# Side-chain preferences of a nanobody against an LprI-domain protein

The starting design was a nanobody modelled against a largely helical face of the lysozyme inhibitor LprI N-terminal domain-containing protein.

Target sequence: MKTIIHTSTLFFSCLFSLAFATASHAASFNCAAAKTVTEHTICDTRSLNDADVKMATTYNIVRHLVPMGTRSIIQDQQIKWLKLRDDCRDSVSCLTDVYKMQQQRLDKYMSRIYQQGPF

Starting nanobody: QVQLVESGGGLVQAGGSLRLSCAASGFTFSISLTGWYRQAPGKQRELVAAITSEDITIYADFVEGRFTISRGNAKNTVYLQMNSLSVEDTAVYYCATNVRDPGGGASEYWGQGTQVTVSS

A model of the two together, with the target as the first chain:
């Protein structure tokens, strides 16, 4: 009488699907180094991340095209706006509104540059 | 509980002035950001002006120096002084504030709105 003990080691290949968190798109700051609740909220919300990239790109273009006196004004406004933005905390609706307002203000500088002559 | 009560709306002739008031009542730890919004019929609501607890102010581009937001420290009141009004300023004006939560986020509160009507 043969007693055959089959030890079937089921290799459960638990492929640990580490959802590799794809690094969020870097807005104007490194999302991997986000520190504040506001920065985390921007990084975790696609529309805010996109708004931040657009705003930062417009700001960088505008400050290179305007005279030094105007550049200083725009930089001071940007610093103040960042403090105001951070007071939205984690409110997506507040952040959406303040990004829209800042984008409109920066776009006005772009429009004036564009109107100054043939390019 | 935080309540916001707007006042000062009404009918005004073009070129005239109005002063809107937003009185906050109830318990708050901090009012971090208070804004005036407006909504005209058939339009999206838009931010007009905002003021921080540190008196940093920002204005929409269409304000063009005609409006001034200010805060009355003693009464938790925010004002919007509106000068040189035009028909395009006709809207319902809302006061809104973000109040810091103990957990580090914010709670958003809105007033009922006050009608501003500018006649030509």
């Amino acid at each position: 009488m043969k007693t055959i003990i089959h030890t079937s080691t089921l290799f459960f290949s638990c492929l640990f699907s580490l959802a590799f968190a794809t690094a969020s798109h870097a807005a104007s700051f490194n999302c991997a180094a986000a520190k504040t609740v506001t920065e985390h909220t921007i990084c975790d919300t696609r529309s805010l991340n996109d708004a931040d990239v657009k705003m930062a790109t417009t700001y960088n273009i505008v400050r290179h095209l305007v005279p030094m006196g105007t550049r200083s004004i725009i930089q001071d406004q940007q610093i103040k706006w960042l403090k105001l933005r951070d007071d939205c905390r984690d409110s997506v609706s507040c952040l959406t509104d303040v990004y829209k307002m800042q984008q409109q203000r920066l776009d006005k500088y772009m429009s004036r540059i564009y109107q100054q002559g043939p390019f | 509980q935080v309540q916001l009560v707007e006042s000062g709306g009404g009918l005004v002739q073009a070129g005239g002035s109005l002063r809107l008031s937003c009185a906050a009542s109830g318990f708050t730890f901090s009012i971090s950001l208070t804004g005036w919004y407006r909504q005209a019929p058939g339009k999206q609501r838009e931010l007009v002006a905002a003021i921080t607890s540190e008196d940093i102010t920002i204005y929409a581009d269409f304000v063009e120096g005609r409006f001034t937001i200010s805060r009355g420290n003693a009464k938790n009141t925010v004002y919007l002084q509106m000068n040189s009004l035009s028909v395009e300023d006709t809207a319902v004006y809302y006061c809104a504030t973000n109040v810091r939560d103990p957990g580090g986020g914010a709670s958003e509160y809105w007033g009922q709105g006050t009608q501003v009507t500018v006649s030509s």

With residues numbered sequentially along each chain, CDR1 and CDR2 gathered around target Leu84 and Asp87, while CDR3 reached the target's Arg89 loop. In the binder's framework, Tyr37 hydrogen-bonded to target Asp97 and Glu64 paired with target Lys108. All structures, and every gain, loss or tie, were computed rather than measured.

## 1. L33I/A106E

The L33I/A106E mutant ranked far lower than the starting design. Binder Ile33 kept leucine's contacts with target Leu84 and Asp87 and added Cys94. Binder Glu106 formed a salt bridge with target Arg89 but lost alanine's backbone hydrogen bond to Asp90. That loss, or isoleucine's different branching, may have outweighed the gains.

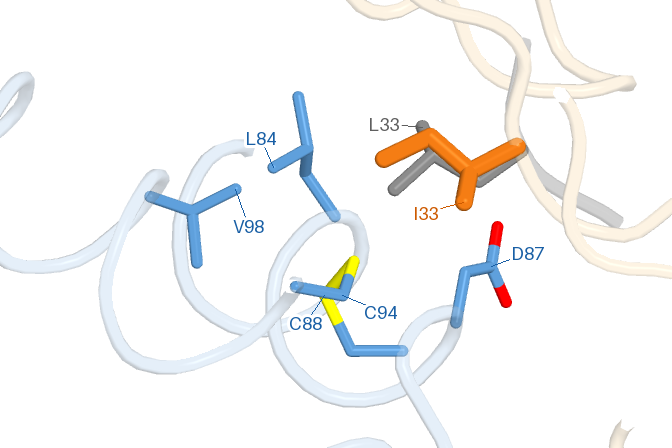
L33I, with the old side chain in gray, the new in orange, and target Leu84, Asp87 and Cys94 in blue. These views use one predicted model apiece and draw its polar contacts as dashes; some don't hold up in repeat predictions, and the text doesn't count them.

## 2. I58N/D101N

I58N/D101N was predicted to bind more tightly and became the running best. In CDR2, Ile58 had lain against target Leu84, Met101 and Arg105, whereas asparagine retained only Leu84. Binder residue 101 made no lasting contact in either form. New contacts from binder Ala50 to target Leu84 and binder Ser53 to target Asp87 suggested better seating of CDR2, attributable to neither mutation alone.

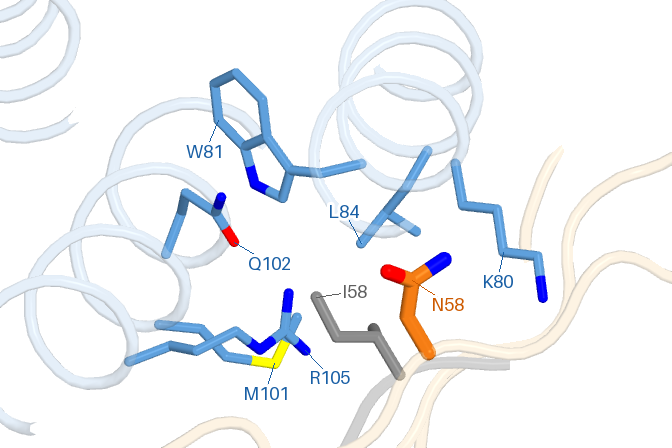
I58N beside target Leu84, Met101 and Arg105.

## 3. N98H/G105K

N98H/G105K underperformed the running best in silico. In CDR3, His98 met target Cys94 as asparagine had, and Lys105, like glycine, only grazed target Asp90. Binder Leu33, Tyr37 and Ala50 each lost some packing, so the larger side chains may have shifted the fit.

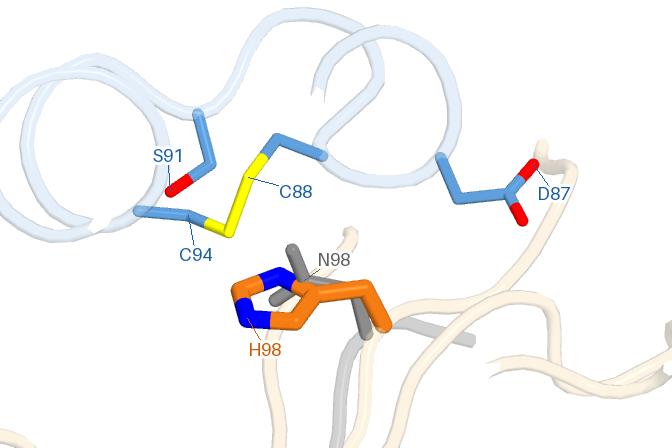
N98H near target Cys88, Ser91 and Cys94.

## 4. Y59F/N98D

Combining Y59F with N98D gave a far worse ranking. Binder Tyr59 had bonded through its backbone to target Arg105, and binder Asn98 had rested on target Cys94, but the mutant could not be placed reliably. A carboxylate near target Asp87 was one possible liability.

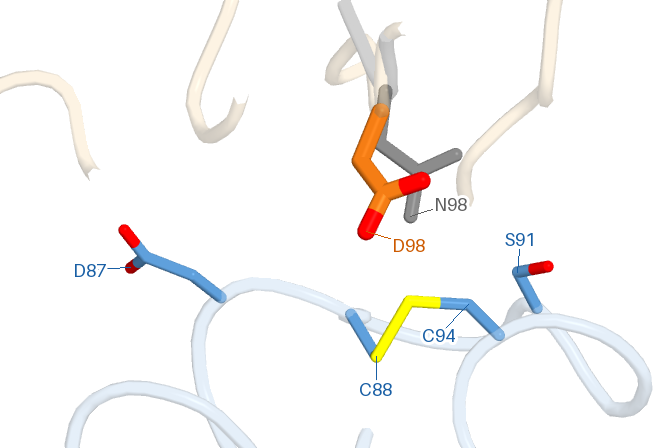
N98D, overlaid on the earlier design's pose, near target Asp87, Cys88 and Cys94.

## 5. Y59F

Y59F alone ranked lower than the running best. The backbone bond to target Arg105 survived removal of the hydroxyl, although binder Ser53 lost its hydrogen bonding to target Asp87. The milder decline implied that N98D had contributed to the preceding result.

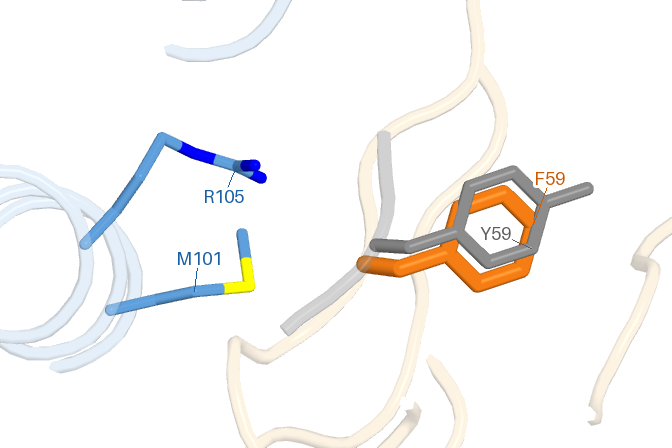
Y59F beside target Met101 and Arg105.

## 6. S32D

S32D ranked higher and was carried forward. In CDR1, serine had only brushed target Asp87, whereas aspartate settled against it and formed a salt bridge with target Arg89. This charge pairing plausibly outweighed the cost of approaching another acid.

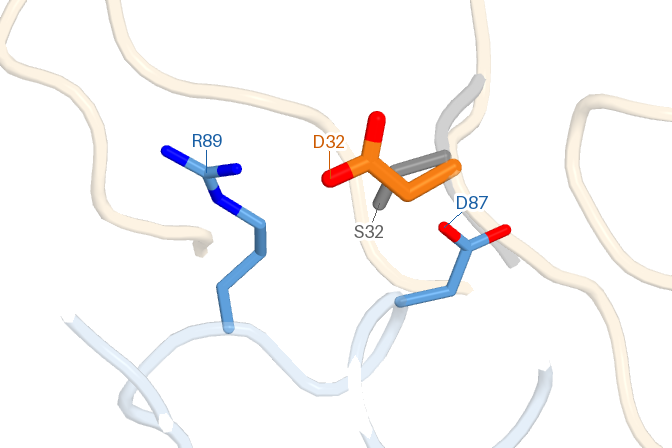
S32D with target Asp87 and Arg89.

## 7. E54H

With E54H, predicted binding weakened. Binder Glu54 had lightly touched target Lys83, while histidine found no steady partner. Losing a loose electrostatic attraction may have unsettled CDR2, where Ala50 also left target Leu84.

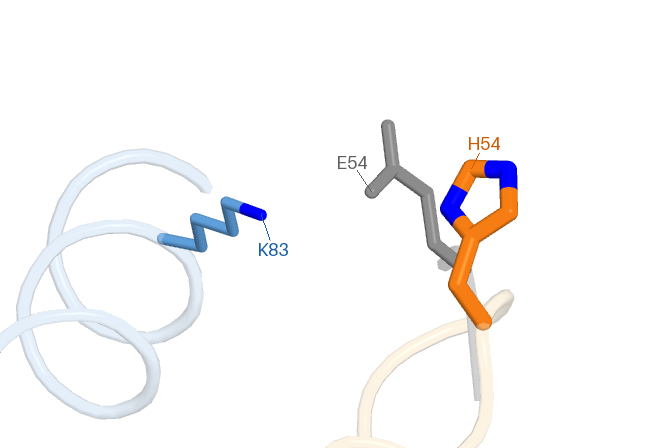
E54H near target Lys83.

## 8. D32V/T52Q

D32V/T52Q underperformed by a wide margin in silico. Binder Val32 still touched target Asp87 but could not pair with Arg89. Binder Gln52 gave up threonine's packing against target Leu84, and neighbouring binder Ser53 lost its bonds to target Asp87. Either mutation could have driven the decline.

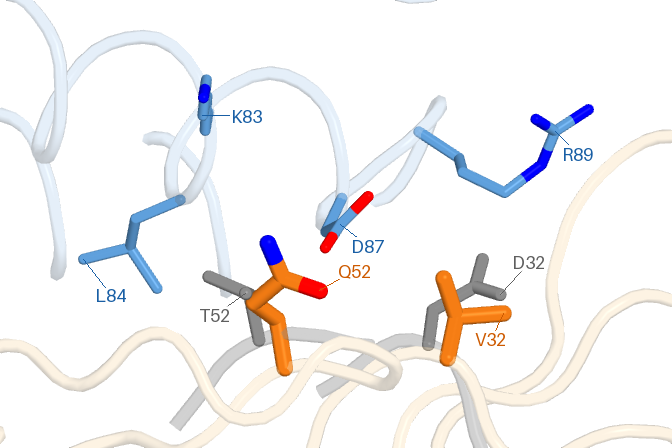
T52Q and D32V with target Lys83, Leu84, Asp87 and Arg89.

## 9. D32S/N58F

The D32S/N58F mutant ranked worse. Binder Ser32 exchanged the salt bridge to target Arg89 for a hydrogen bond to the Asp87 backbone. Binder Phe58 spread across target Lys80, Trp81, Leu84 and Met101 but lacked the bond that asparagine by then made to the Lys80 backbone. Broader packing apparently did not compensate.

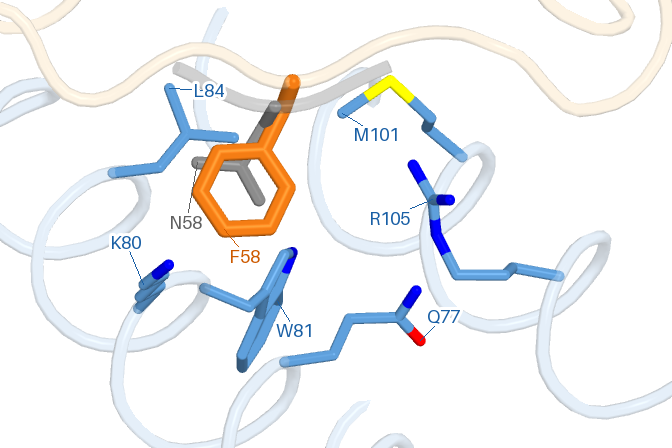
N58F among target Lys80, Trp81, Leu84 and Met101.

## 10. N58I/G105H

N58I/G105H left the ranking essentially unchanged and was not retained. Binder Ile58 contacted target Leu84 and Met101 but surrendered the bond to Lys80, while binder His105 hydrogen-bonded to target Asp90, which glycine had scarcely reached. The effects may have cancelled.

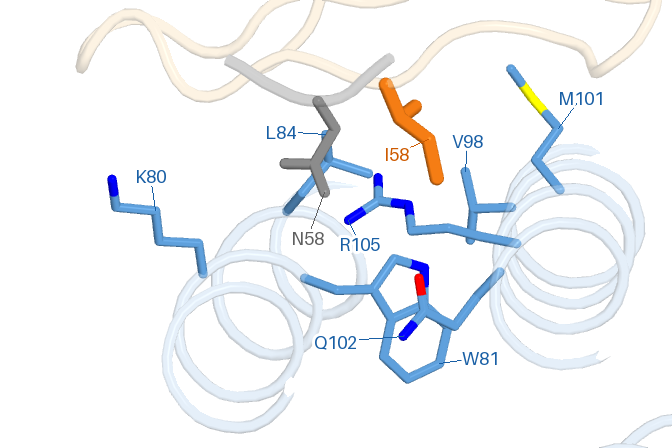
N58I among target Lys80, Leu84 and Met101.

## 11. F29L

F29L outperformed the running best in silico and replaced it. Neither side chain at this CDR1 position steadily touched the target. Binder Asn58 gained a hydrogen bond to target Arg105, and binder Asn98 regained packing against target Cys94, suggesting an indirect effect through the nanobody's own conformation.

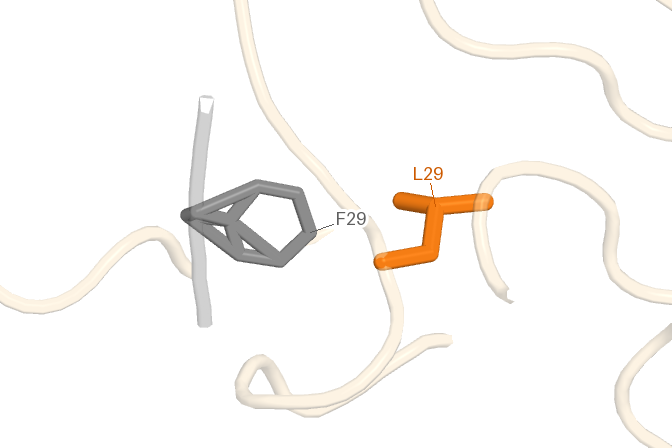
F29L, with the old binder overlaid on the new pose and no target residue close enough to draw.

## 12. N58F/N98L

N58F/N98L was predicted to bind far more weakly. Binder Phe58 added packing against target Trp81, and binder Leu98 against target Ser91. However, the asparagines' hydrogen bonds to target Arg105 and the Lys80 and Cys88 backbones disappeared, and nonpolar surface seemed a poor substitute.

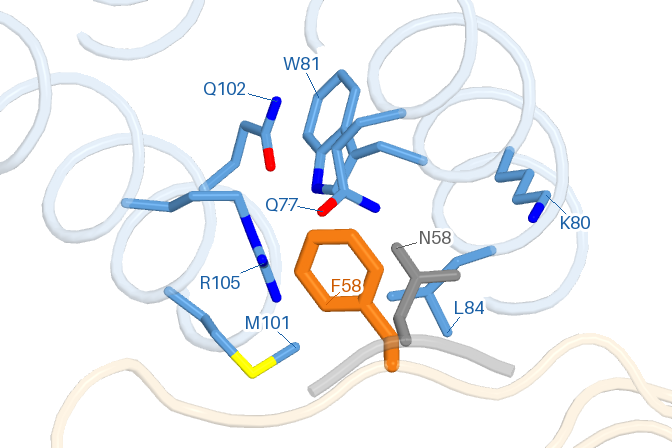
N58F among target Lys80, Trp81, Leu84 and Arg105.

## 13. D32S/P102R

D32S/P102R ranked about level with the running best, which stayed in place. Binder Asp32 no longer held a steady target contact in the Leu29 background, perhaps explaining why serine, bonded to the target's Asp87 backbone, could stand in. Neither proline nor arginine at binder position 102 engaged the target steadily.

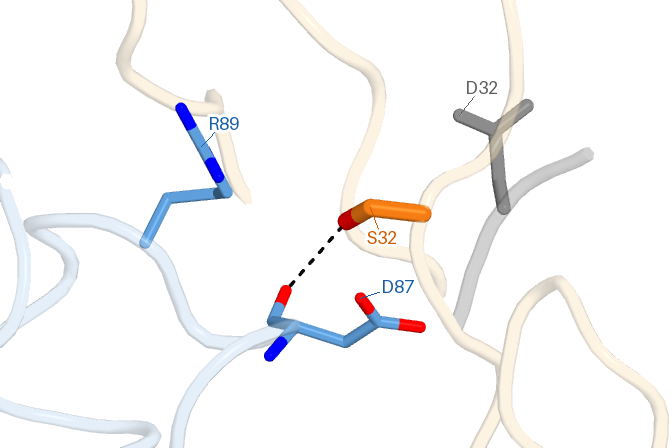
D32S with target Asp87 and Arg89.

## 14. Y59H/R100H

A lower ranking followed Y59H/R100H. Binder His59 preserved the backbone bond to target Arg105, and binder His100 hydrogen-bonded to target Arg89 where arginine had packed. The cost may have arisen at binder Asn58, which lost its hold on target Met101 and Arg105.

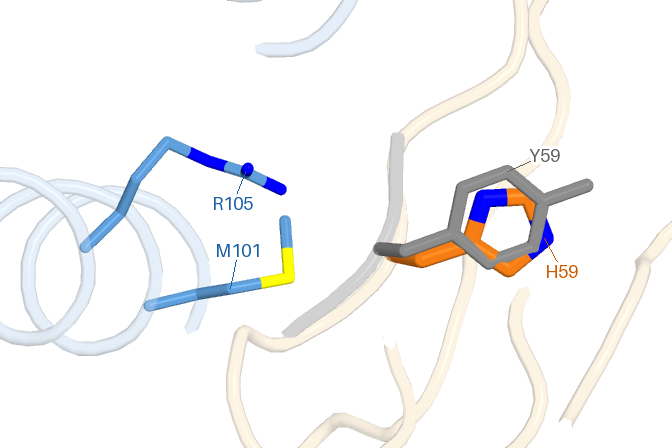
Y59H beside target Met101 and Arg105.

## 15. N58S/Y59R

N58S/Y59R underperformed in silico. Both binder positions remained bonded to target Arg105, but the shorter serine no longer reached target Lys80, Leu84 or Met101. That shortfall was a plausible cause, though inseparable from the replacement of tyrosine.

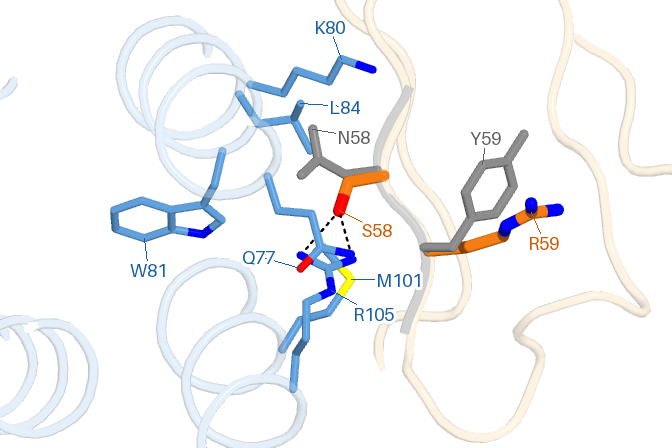
N58S and Y59R with target Lys80, Leu84, Met101 and Arg105.

## 16. N98F

N98F was predicted to bind more weakly. The ring lay against target Ser91 and Cys94 but could not reproduce asparagine's hydrogen bond to the Cys88 backbone. Binder Leu33 also lost contact with target Cys88, consistent with a site better suited to a compact amide.

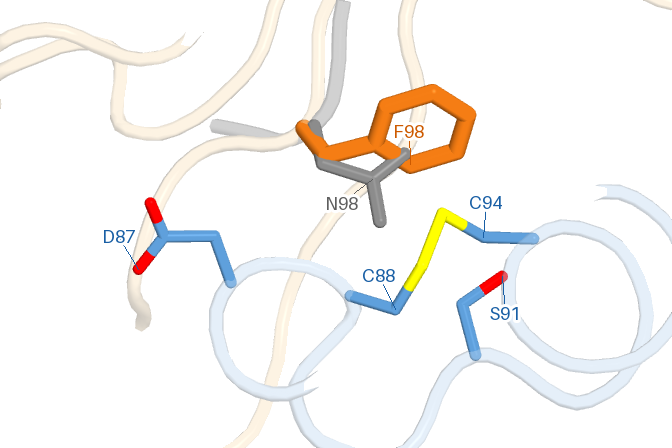
N98F near target Cys88, Ser91 and Cys94.

## 17. G104L

G104L made no appreciable difference to the ranking and was not kept. Glycine's backbone bond to target Arg89 vanished, and leucine made no lasting contact. The bond was perhaps dispensable, or offset by a new one between binder Glu108 and target Ser93.

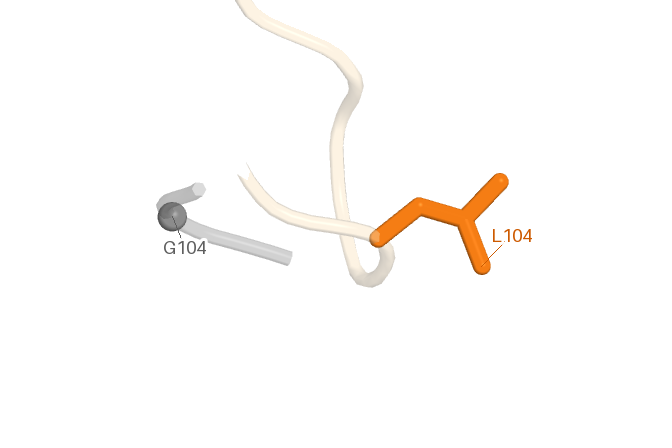
G104L, with the old binder overlaid on the new pose and no target residue near enough to show.

## 18. R100Y

The R100Y mutant ranked far worse. Tyrosine lay against target Arg89 as arginine had, so the local contacts did not explain the drop. Removing a positive charge near target Asp87 may have mattered, as may binder Asn58's separation from target Met101 and Arg105.

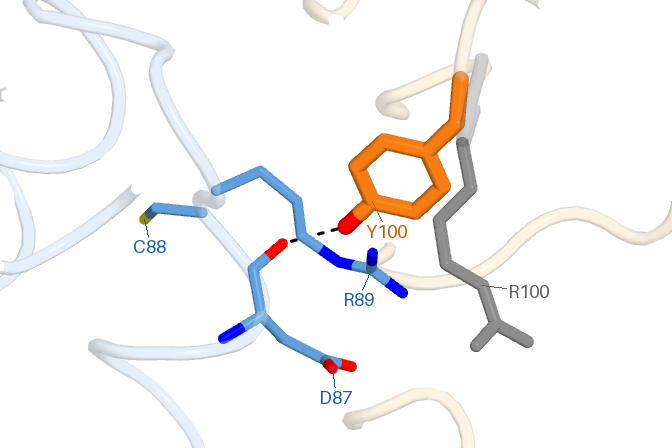
R100Y beside target Asp87, Cys88 and Arg89.

## 19. N58A/N98F

N58A/N98F ranked lower. Binder Ala58 merely skimmed target Leu84, Met101 and Arg105, while binder Phe98 again met target Ser91 and Cys94. Neither side chain could hydrogen-bond as the asparagines had, which probably contributed.

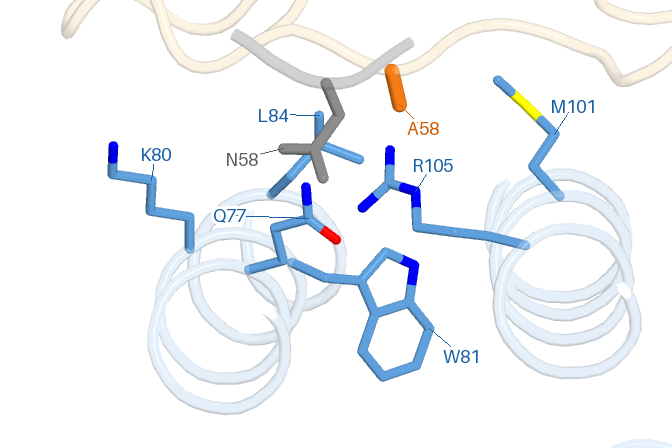
N58A among target Leu84, Met101 and Arg105.

## The best design and what the target favors

The best design, F29L/S32D/I58N/D101N from mutant 11, ranked far higher than the start and had a confidently predicted interface.

Final nanobody: QVQLVESGGGLVQAGGSLRLSCAASGFTLSIDLTGWYRQAPGKQRELVAAITSEDITNYADFVEGRFTISRGNAKNTVYLQMNSLSVEDTAVYYCATNVRNPGGGASEYWGQGTQVTVSS

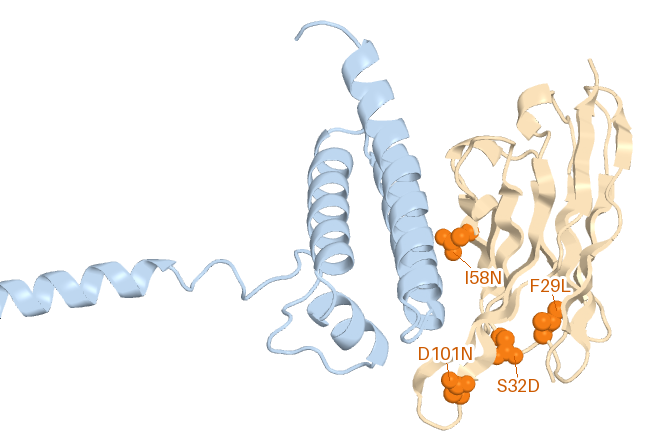
The final complex, with the target in pale blue, the binder in pale orange and side chains differing from the start as orange spheres.

The predictions favored modest nonpolar packing combined with well-placed hydrogen bonds. Binder Leu33, Ala50 and Thr52 covered target Leu84, and binder Leu47 and Ala60 covered target Met101. Around them, binder Ser53, Tyr37, Gln44 and Glu64 made polar contacts with target Asp87, Asp97, Lys100 and Lys108, respectively.

On the binder, the models preferred asparagine at 58 and 98, where a compact neutral amide could reach the target backbone, although Ile58 tied when accompanied by His105. They also favored tyrosine at 59, arginine at 100 and, away from the interface, leucine at 29. Aspartate at 32 helped when introduced but later appeared replaceable, and Asn101 was never tested alone.

The predictions argued against bulk or negative charge at binder position 98, aromatic or very small residues at 58, and histidine in place of Glu54, although much of this evidence came from paired mutations. Extra hydrophobic contact was generally disfavored when it cost a hydrogen bond to the target backbone.